Researcher: The target is an HTH hxlR-type domain-containing protein from Pseudomonadota, and the binder is an antibody Fv.

The target sequence is: MPMSDKKAQRPIMALLDILGQRWVLRIIWELRDAPLTFRALRERCDQISPTVLNQRLALLRENGLVELGDAGYQPTQSCKDLGTLLMQLSDWSKSWDRTPEKPD

The starting design is: VH: QVQLVQSGAEVKKPGASVKVSCKASGYSSHLGFINWMRQAPGQGLEWMGWILSDGGLSKYADKFQGRVTFTLDTSISTAYMELSRLRSDDTAVYYCARPYQWISGFAYWGQGTLVTVSS VL: DVVMTQSPLSLPVTLGQPASISCRSSQSLLKSNGYNYLHWYLQKPGQSPQLLIYKASNRASGVPDRFSGSGSGTDFTLKISRVEAEDVGVYYCMQGIQYPLTFGQGTKLEIK

A model of the two together, with the target as the first chain:
Amino acid sequence: MPMSDKKAQRPIMALLDILGQRWVLRIIWELRDAPLTFRALRERCDQISPTVLNQRLALLRENGLVELGDAGYQPTQSCKDLGTLLMQLSDWSKSWDRTPEKPD
Amino acid sequence: QVQLVQSGAEVKKPGASVKVSCKASGYSSHLGFINWMRQAPGQGLEWMGWILSDGGLSKYADKFQGRVTFTLDTSISTAYMELSRLRSDDTAVYYCARPYQWISGFAYWGQGTLVTVSS
Amino acid sequence: DVVMTQSPLSLPVTLGQPASISCRSSQSLLKSNGYNYLHWYLQKPGQSPQLLIYKASNRASGVPDRFSGSGSGTDFTLKISRVEAEDVGVYYCMQGIQYPLTFGQGTKLEIK
């Protein structure tokens, strides 16, 4: 709001901007079952560089999707809710027919 | 497709120890976040603690601190609960359980292991 | 420790009729993030518990829509709109807000 004139940006668009950044969806996915240390996340994310992982984790923490606890990084409850919605999108995509329809 | 399969029933004498296993089966080798509960005959459920498969960090309920140990063998996707210095009031069915994919609460449970402590 | 108190402890129900189970906690289960850390399980005879409802009102995968959860803070309710024979068992609430995690005493649902 202060110096930005993007007052019309809807919450869904702010979310898509975050989720569209490389590695963000992958990090969320890897945190689905248990907290992970920084090292474990790197390993699960195909040895993502430490600099990039730090940047993505900072983004996710700043946006209330990831937190750092005693056992490592873990999703917030908001992130867990988002995760269940993402699974519904994943399920939908399995039957998604990507073949263009023939115009008549 | 995650199933938790526990070891069979055991009969122990007071003062002994018991080690219950919990094996994840299917394609996934991830144990994830294994919680342990128990249920005395005719009674409710009691949480004993948890172990994380990544890093091996554990938390124990204060009631069991010093008598229970959780361990892992990730090469065979198996978690263990060992309870020492058994007494008759440790007679219970012991369960492993875990959350799954964003769902709070325990979505998967083992079938239970009856441990009977009698003289 | 958070004490979880269920009522009734025994619930005989006529097949096809509604059923309602209460769970009260000694402390609020509503965190500042707006979520209630209350879960419901059903333990059918001879089986391990199964998750029915998580975070007070969300049905777990595969749970029929005749099951619903409601409530906030310290008072929670599980409802079954039309009891079926397969619903027989013991129902437990569990709080997940602080350690040790604690369960209610259970409510035994039977068909009369």

How does it sit?

Modeller: The structures and binding outcomes here are all computed, and none is measured. HC and LC mark the binder's heavy and light chains, each numbered sequentially.

In CDR-H3, HC W102 lies against target I28, W29, R32, P75, K80, G83 and M87. HC R98 forms a salt bridge with target D33, and HC S104 hydrogen-bonds to target Q77. CDR-H2 rests on target P35, L36 and A71, while HC H30 reaches target R44. LC Y35 and LC K55 meet the target helix carrying Q77 and D81.

Researcher: What happens with HC G32→I and HC Y100→D together?

Modeller: Computed binding goes down sharply. Originally, HC G32 in CDR-H1 only grazes target A34, and HC Y100 in CDR-H3 grazes target D33. The variant has no reliable pose. An aspartate near target D33 might be repelled, but this round cannot separate the two replacements.

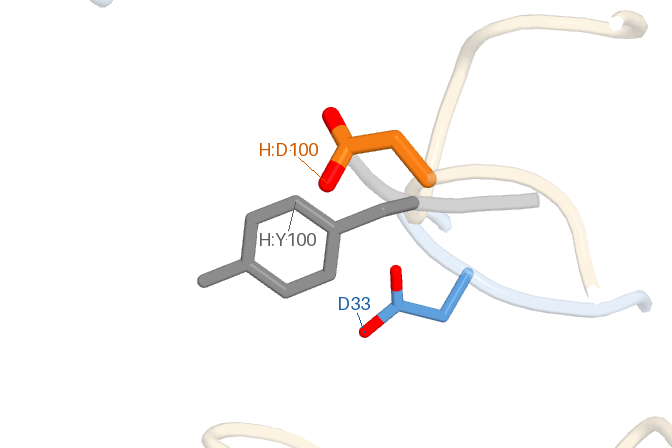
HC Y100→D is overlaid on the parent's pose near target D33, with the old side chain gray, the new one orange and the target blue. The close-ups each come from a single predicted structure, whose polar contacts are dashed; the text follows the consensus of the predictions, so the two can differ.

Researcher: And LC Y35→N, in CDR-L1?

Modeller: It comes out far behind in the prediction. The tyrosine lies against target Q77 and D81 and hydrogen-bonds to D81. Asparagine is probably too short to do the same, though its placement is uncertain.

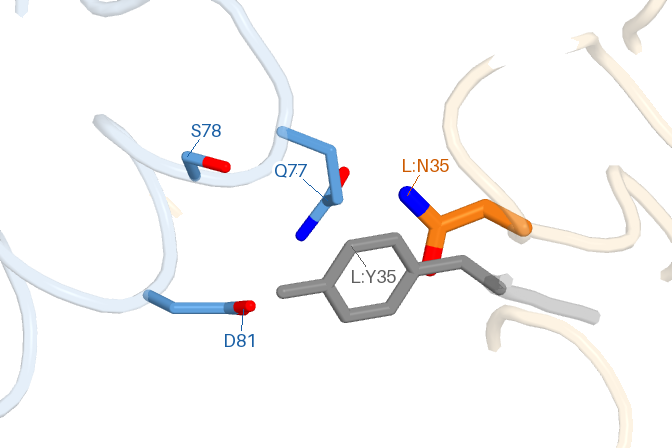
LC Y35→N is shown with target Q77, S78 and D81.

Researcher: What about nearby LC Y37→T?

Modeller: The predicted effect is negative. This tyrosine only brushes target Q77, and the variant cannot be placed with confidence, so the contacts do not explain the loss.

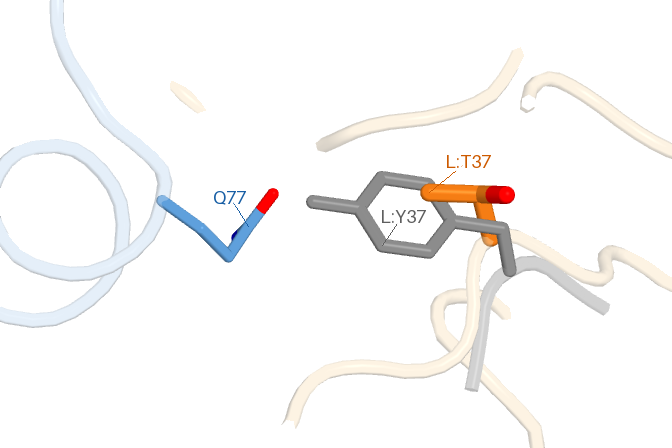
LC Y37→T appears beside target Q77.

Researcher: How does HC Y100→N fare alone?

Modeller: It is predicted to bind much more weakly. Tyrosine's contact with target D33 is marginal, and no dependable pose emerges for asparagine. Since this replacement adds no charge, the large ring itself may matter, perhaps by supporting CDR-H3.

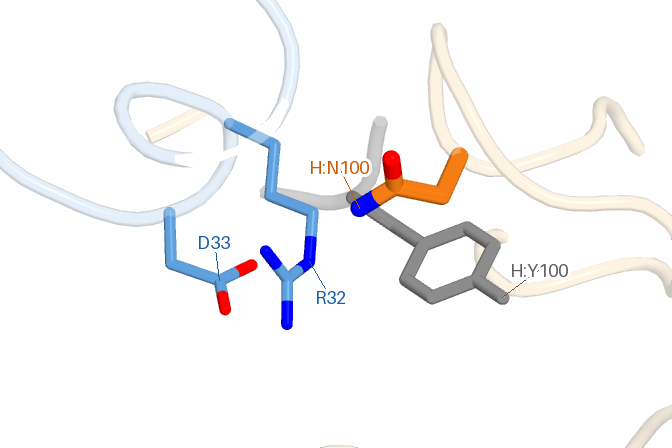
HC Y100→N is drawn with target R32 and D33.

Researcher: What about HC G32→D with HC S104→D?

Modeller: Computed binding goes up, and this becomes the parent sequence. Where glycine hardly reached the target, HC D32 rests against target A34 and forms a salt bridge with target R44. HC D104 trades serine's hydrogen bond to target Q77 for a salt bridge with target K80. HC D54 also gains contact with target T37, and LC Y37 a hydrogen bond to target Q77. Pairing acids with basic target residues plausibly helps, but neither replacement can take the credit alone.

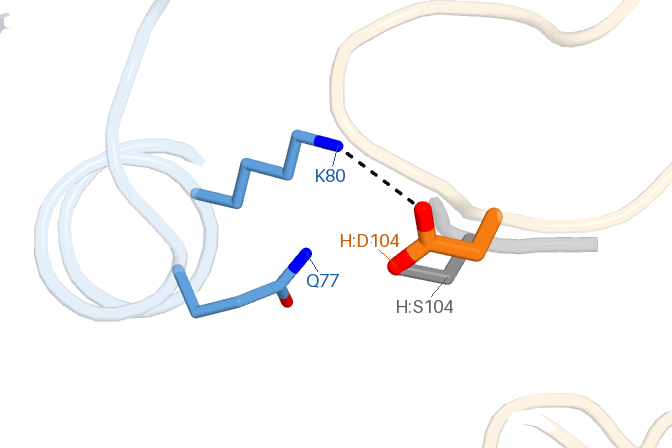
HC S104→D is shown with target Q77 and K80.

Researcher: On that parent, what does HC P99→A do?

Modeller: The predicted effect is strongly negative. The proline scarcely meets target D33, and the alanine variant's pose is unresolved. Proline restricts the backbone, so it may hold CDR-H3 in shape.

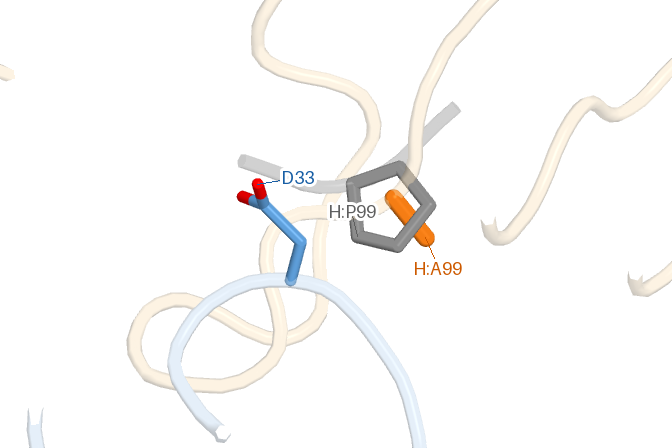
HC P99→A appears near target D33.

Researcher: And HC W102→M?

Modeller: It scores far below the parent in the prediction. Tryptophan spans target I28, W29, R32, K80, G83 and M87, and its backbone hydrogen-bonds to that of R32. Methionine yields no trustworthy pose; a thin, flexible side chain probably cannot fill the space of that broad ring.

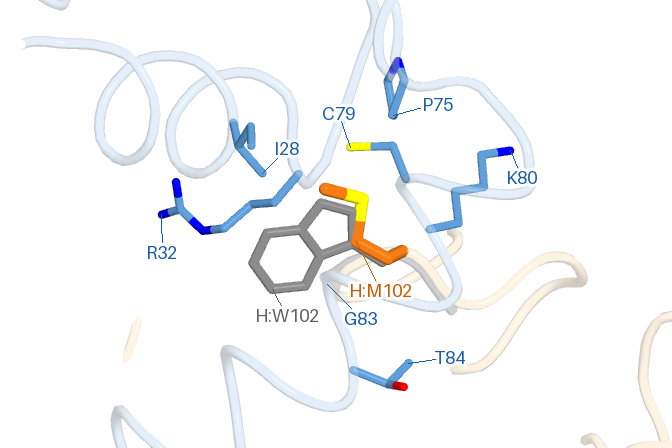
HC W102→M is drawn among target I28, R32, P75, C79, K80, G83 and T84.

Researcher: What does HC D104→E change?

Modeller: Computed binding stays about level, so the parent keeps aspartate. Glutamate preserves the salt bridge with target K80 and also lies against that lysine. HC W102 gains target L31 and P75 but loses M87. Either acid seems able to supply the charge.

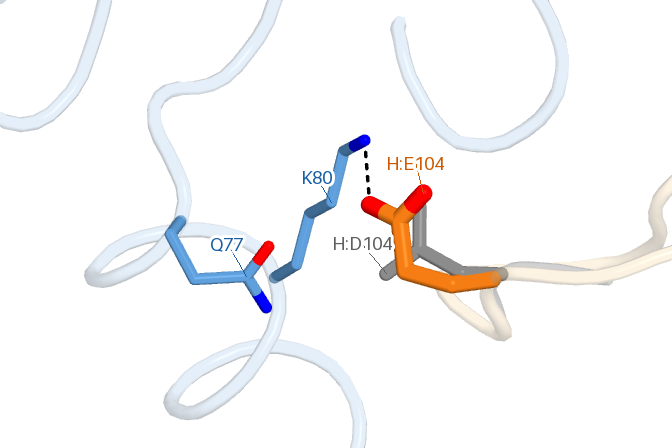
HC D104→E is shown beside target Q77 and K80.

Researcher: How about HC Q101→L with LC Y35→N?

Modeller: The pair comes out far behind in the prediction. In the parent, HC Q101 contacts target R32 and has a backbone hydrogen bond to target D33, while LC Y35 engages target Q77 and D81. The new arrangement is uncertain. LC Y35→N was costly alone, so this round says little about the leucine.

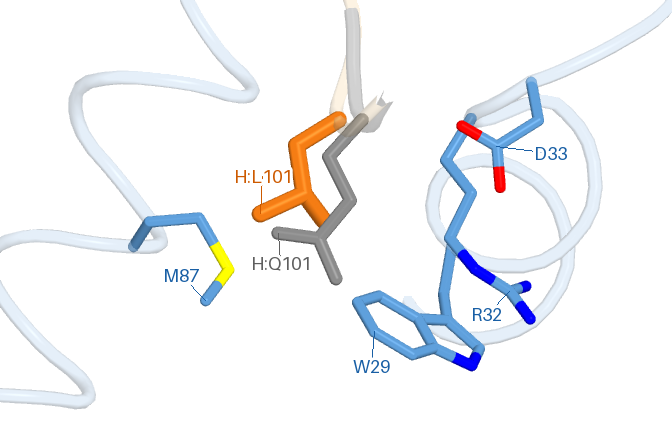
HC Q101→L appears with target W29, R32, D33 and M87.

Researcher: And HC Y100→W?

Modeller: The predicted effect is neutral, and tyrosine stays. Tryptophan makes fuller contact with target D33, without evident benefit. Taken with the asparagine result, this suggests the position needs a large aromatic side chain.

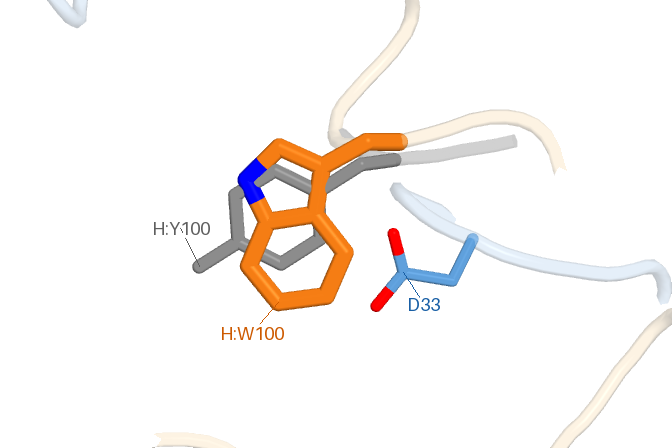
HC Y100→W is drawn beside target D33.

Researcher: What happens with LC Y35→I?

Modeller: Computed binding goes down steeply. Isoleucine still touches target Q77 but loses both the packing and the hydrogen bond with target D81. Hydrophobic bulk apparently cannot substitute for tyrosine's reach and hydroxyl.

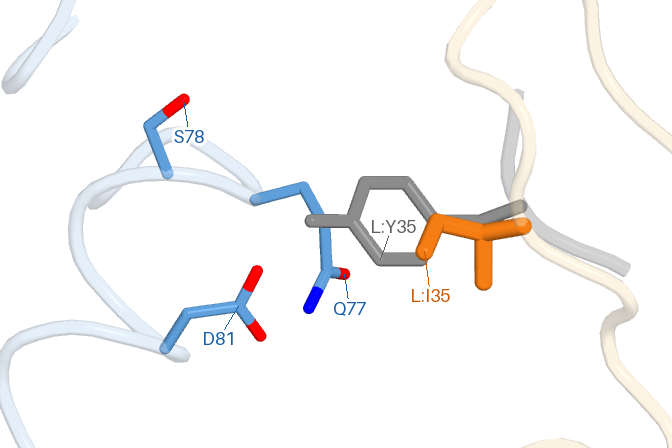
LC Y35→I is shown with target Q77, S78 and D81.

Researcher: And LC N33→D, in the same loop?

Modeller: It is predicted to bind more tightly and joins the parent sequence. Both side chains only skim target Q77, so direct contacts do not explain the gain. A longer-range effect of the charge is possible.

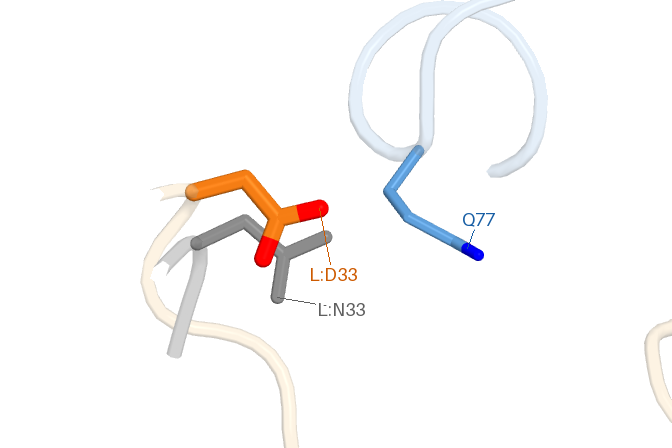
LC N33→D appears near target Q77.

Researcher: What about HC F33→I, in CDR-H1?

Modeller: It comes out ahead in the prediction and is carried forward. Phenylalanine only grazes target D33 and A34, whereas isoleucine settles against A34, and HC D32 gives up its own contact there. The smaller, branched side chain may fit this target loop more closely.

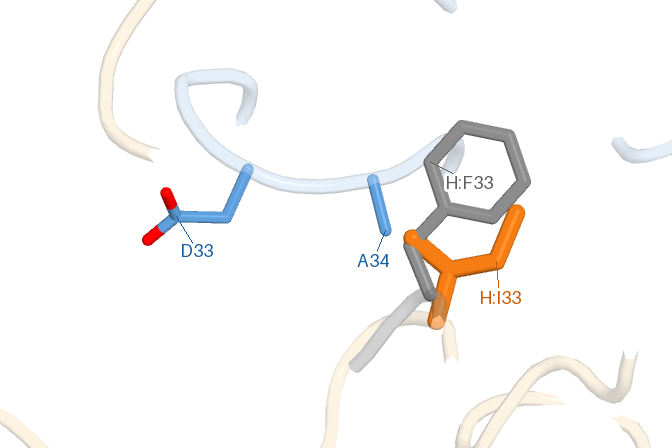
HC F33→I is drawn with target D33 and A34.

Researcher: How do HC L52→W and HC D104→Y fare together?

Modeller: They score far below the parent in the prediction, with no clear pose. In the current parent, HC L52 in CDR-H2 touches target A71, while HC D104 hydrogen-bonds to target Q77 and pairs with target K80. Crowding or the lost charge could be responsible, and the two replacements cannot be disentangled.

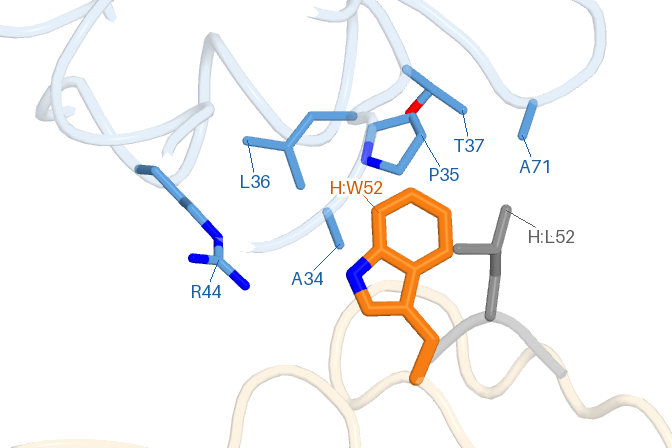
HC L52→W is shown among target A34, P35, L36, T37, R44 and A71.

Researcher: What does LC Y35→N do on this parent?

Modeller: It is again predicted to bind much more weakly. Asparagine keeps contact with target Q77 but misses D81. LC D33 and LC K55 gain packing against target Q77, while LC Y37 loses its packing there and HC D104 its hydrogen bond. As with isoleucine, losing target D81 is a likely cause.

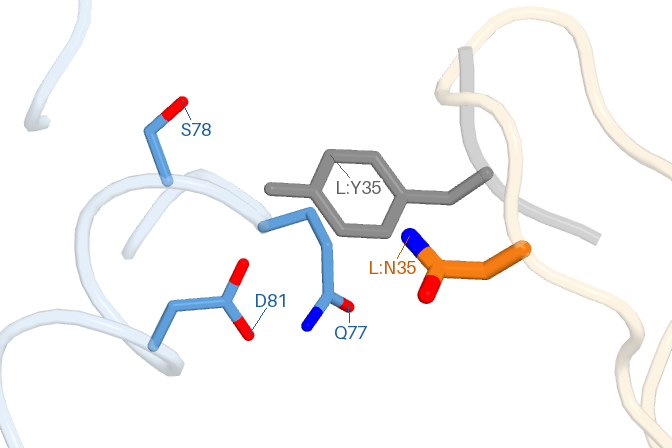
LC Y35→N appears alongside target Q77, S78 and D81.

Researcher: And HC D54→W, in CDR-H2?

Modeller: Computed binding goes down. Aspartate sits against target L36, T37 and A40, hydrogen-bonding to both the backbone and side chain of T37. Tryptophan keeps the packing and adds contact with target P35, including a hydrogen bond to its backbone, but loses the bonds to T37. Those seem worth more than the added surface.

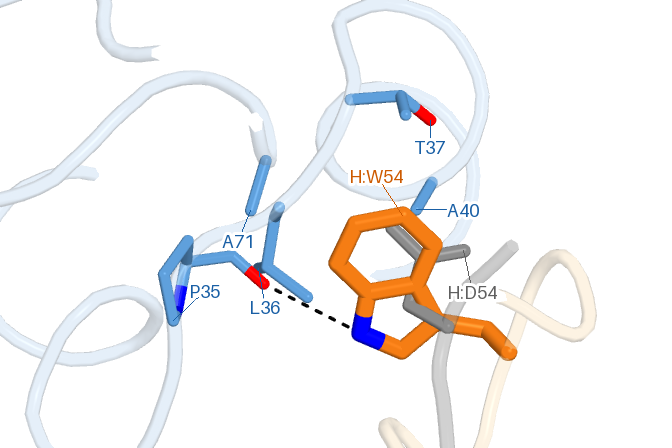
HC D54→W is drawn with target P35, L36, T37, A40 and A71.

Researcher: What about LC K55→Y, in CDR-L2?

Modeller: The predicted effect is negative. Lysine hydrogen-bonds to target Q77 and forms a salt bridge with target D81; tyrosine merely brushes Q77. HC D104 also loses its hydrogen bond to target Q77, and LC Y37 its packing there. The lysine probably helps organize this polar patch.

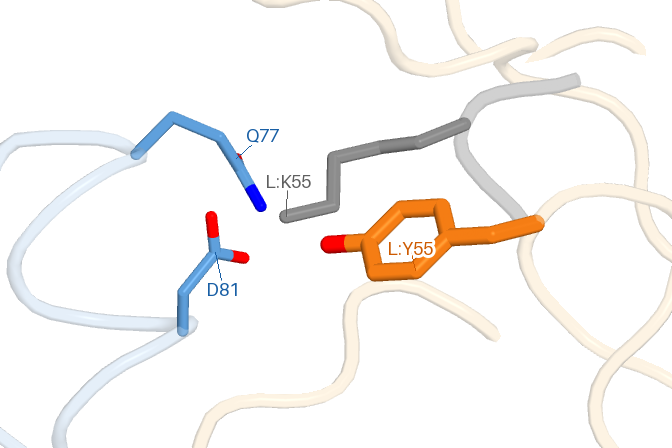
LC K55→Y is shown with target Q77 and D81.

Researcher: And HC Y27→Q, in CDR-H1?

Modeller: It comes out about even in the prediction, and the parent is unchanged. Tyrosine hydrogen-bonds to target R32, while glutamine makes no lasting target contact, so that bond appears dispensable.

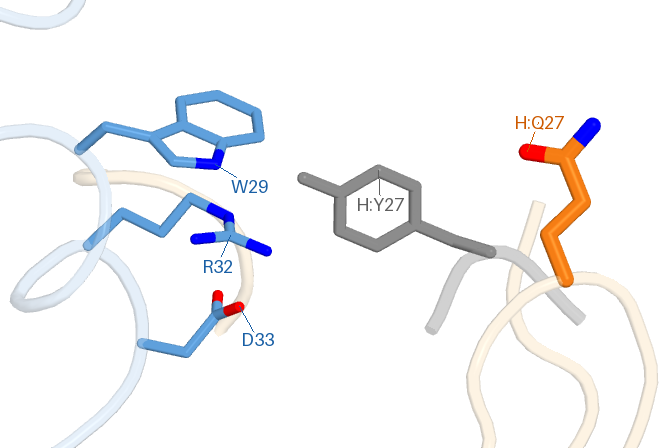
HC Y27→Q appears with target W29, R32 and D33.

Researcher: Which design is best overall?

Modeller: The one carrying HC G32→D, HC F33→I, HC S104→D and LC N33→D, which is predicted to bind much more tightly than the start.

Its sequence is: VH: QVQLVQSGAEVKKPGASVKVSCKASGYSSHLDIINWMRQAPGQGLEWMGWILSDGGLSKYADKFQGRVTFTLDTSISTAYMELSRLRSDDTAVYYCARPYQWIDGFAYWGQGTLVTVSS VL: DVVMTQSPLSLPVTLGQPASISCRSSQSLLKSDGYNYLHWYLQKPGQSPQLLIYKASNRASGVPDRFSGSGSGTDFTLKISRVEAEDVGVYYCMQGIQYPLTFGQGTKLEIK

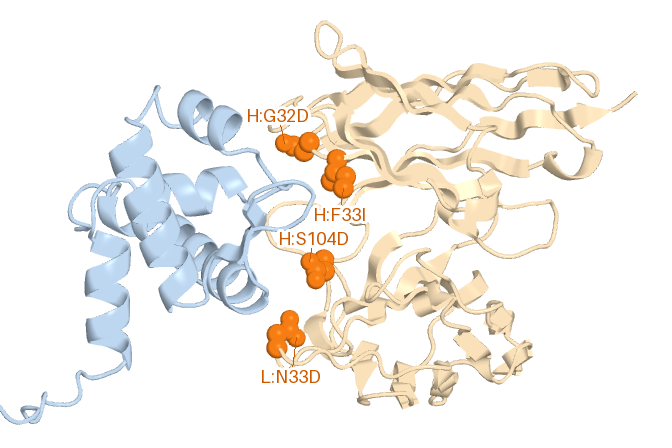
The whole final complex has the target in pale blue, the binder in pale orange and the side chains that differ from the start as orange spheres.

Researcher: What does this target want from a binder?

Modeller: The predictions favor tryptophan at HC 102, against the target helices bearing I28 and K80, and tyrosine at LC 35, reaching target D81. Around them, they favor complementary charges: lysine at LC 55 for target D81, and acids at HC 32 and HC 104 for target R44 and K80, whose benefit is seen only as a pair. HC R98 pairs with target D33 but is never varied. Along the target loop, aspartate at HC 54 suits T37 and isoleucine at HC 33 suits A34.

They also favor proline at HC 99, a large aromatic at HC 100, tyrosine at LC 37 and aspartate at LC 33, although each has little target contact when varied. They argue against shrinking the interface aromatics, trading well-placed polar bonds for bulk, and assuming that a residue with little contact is free to change.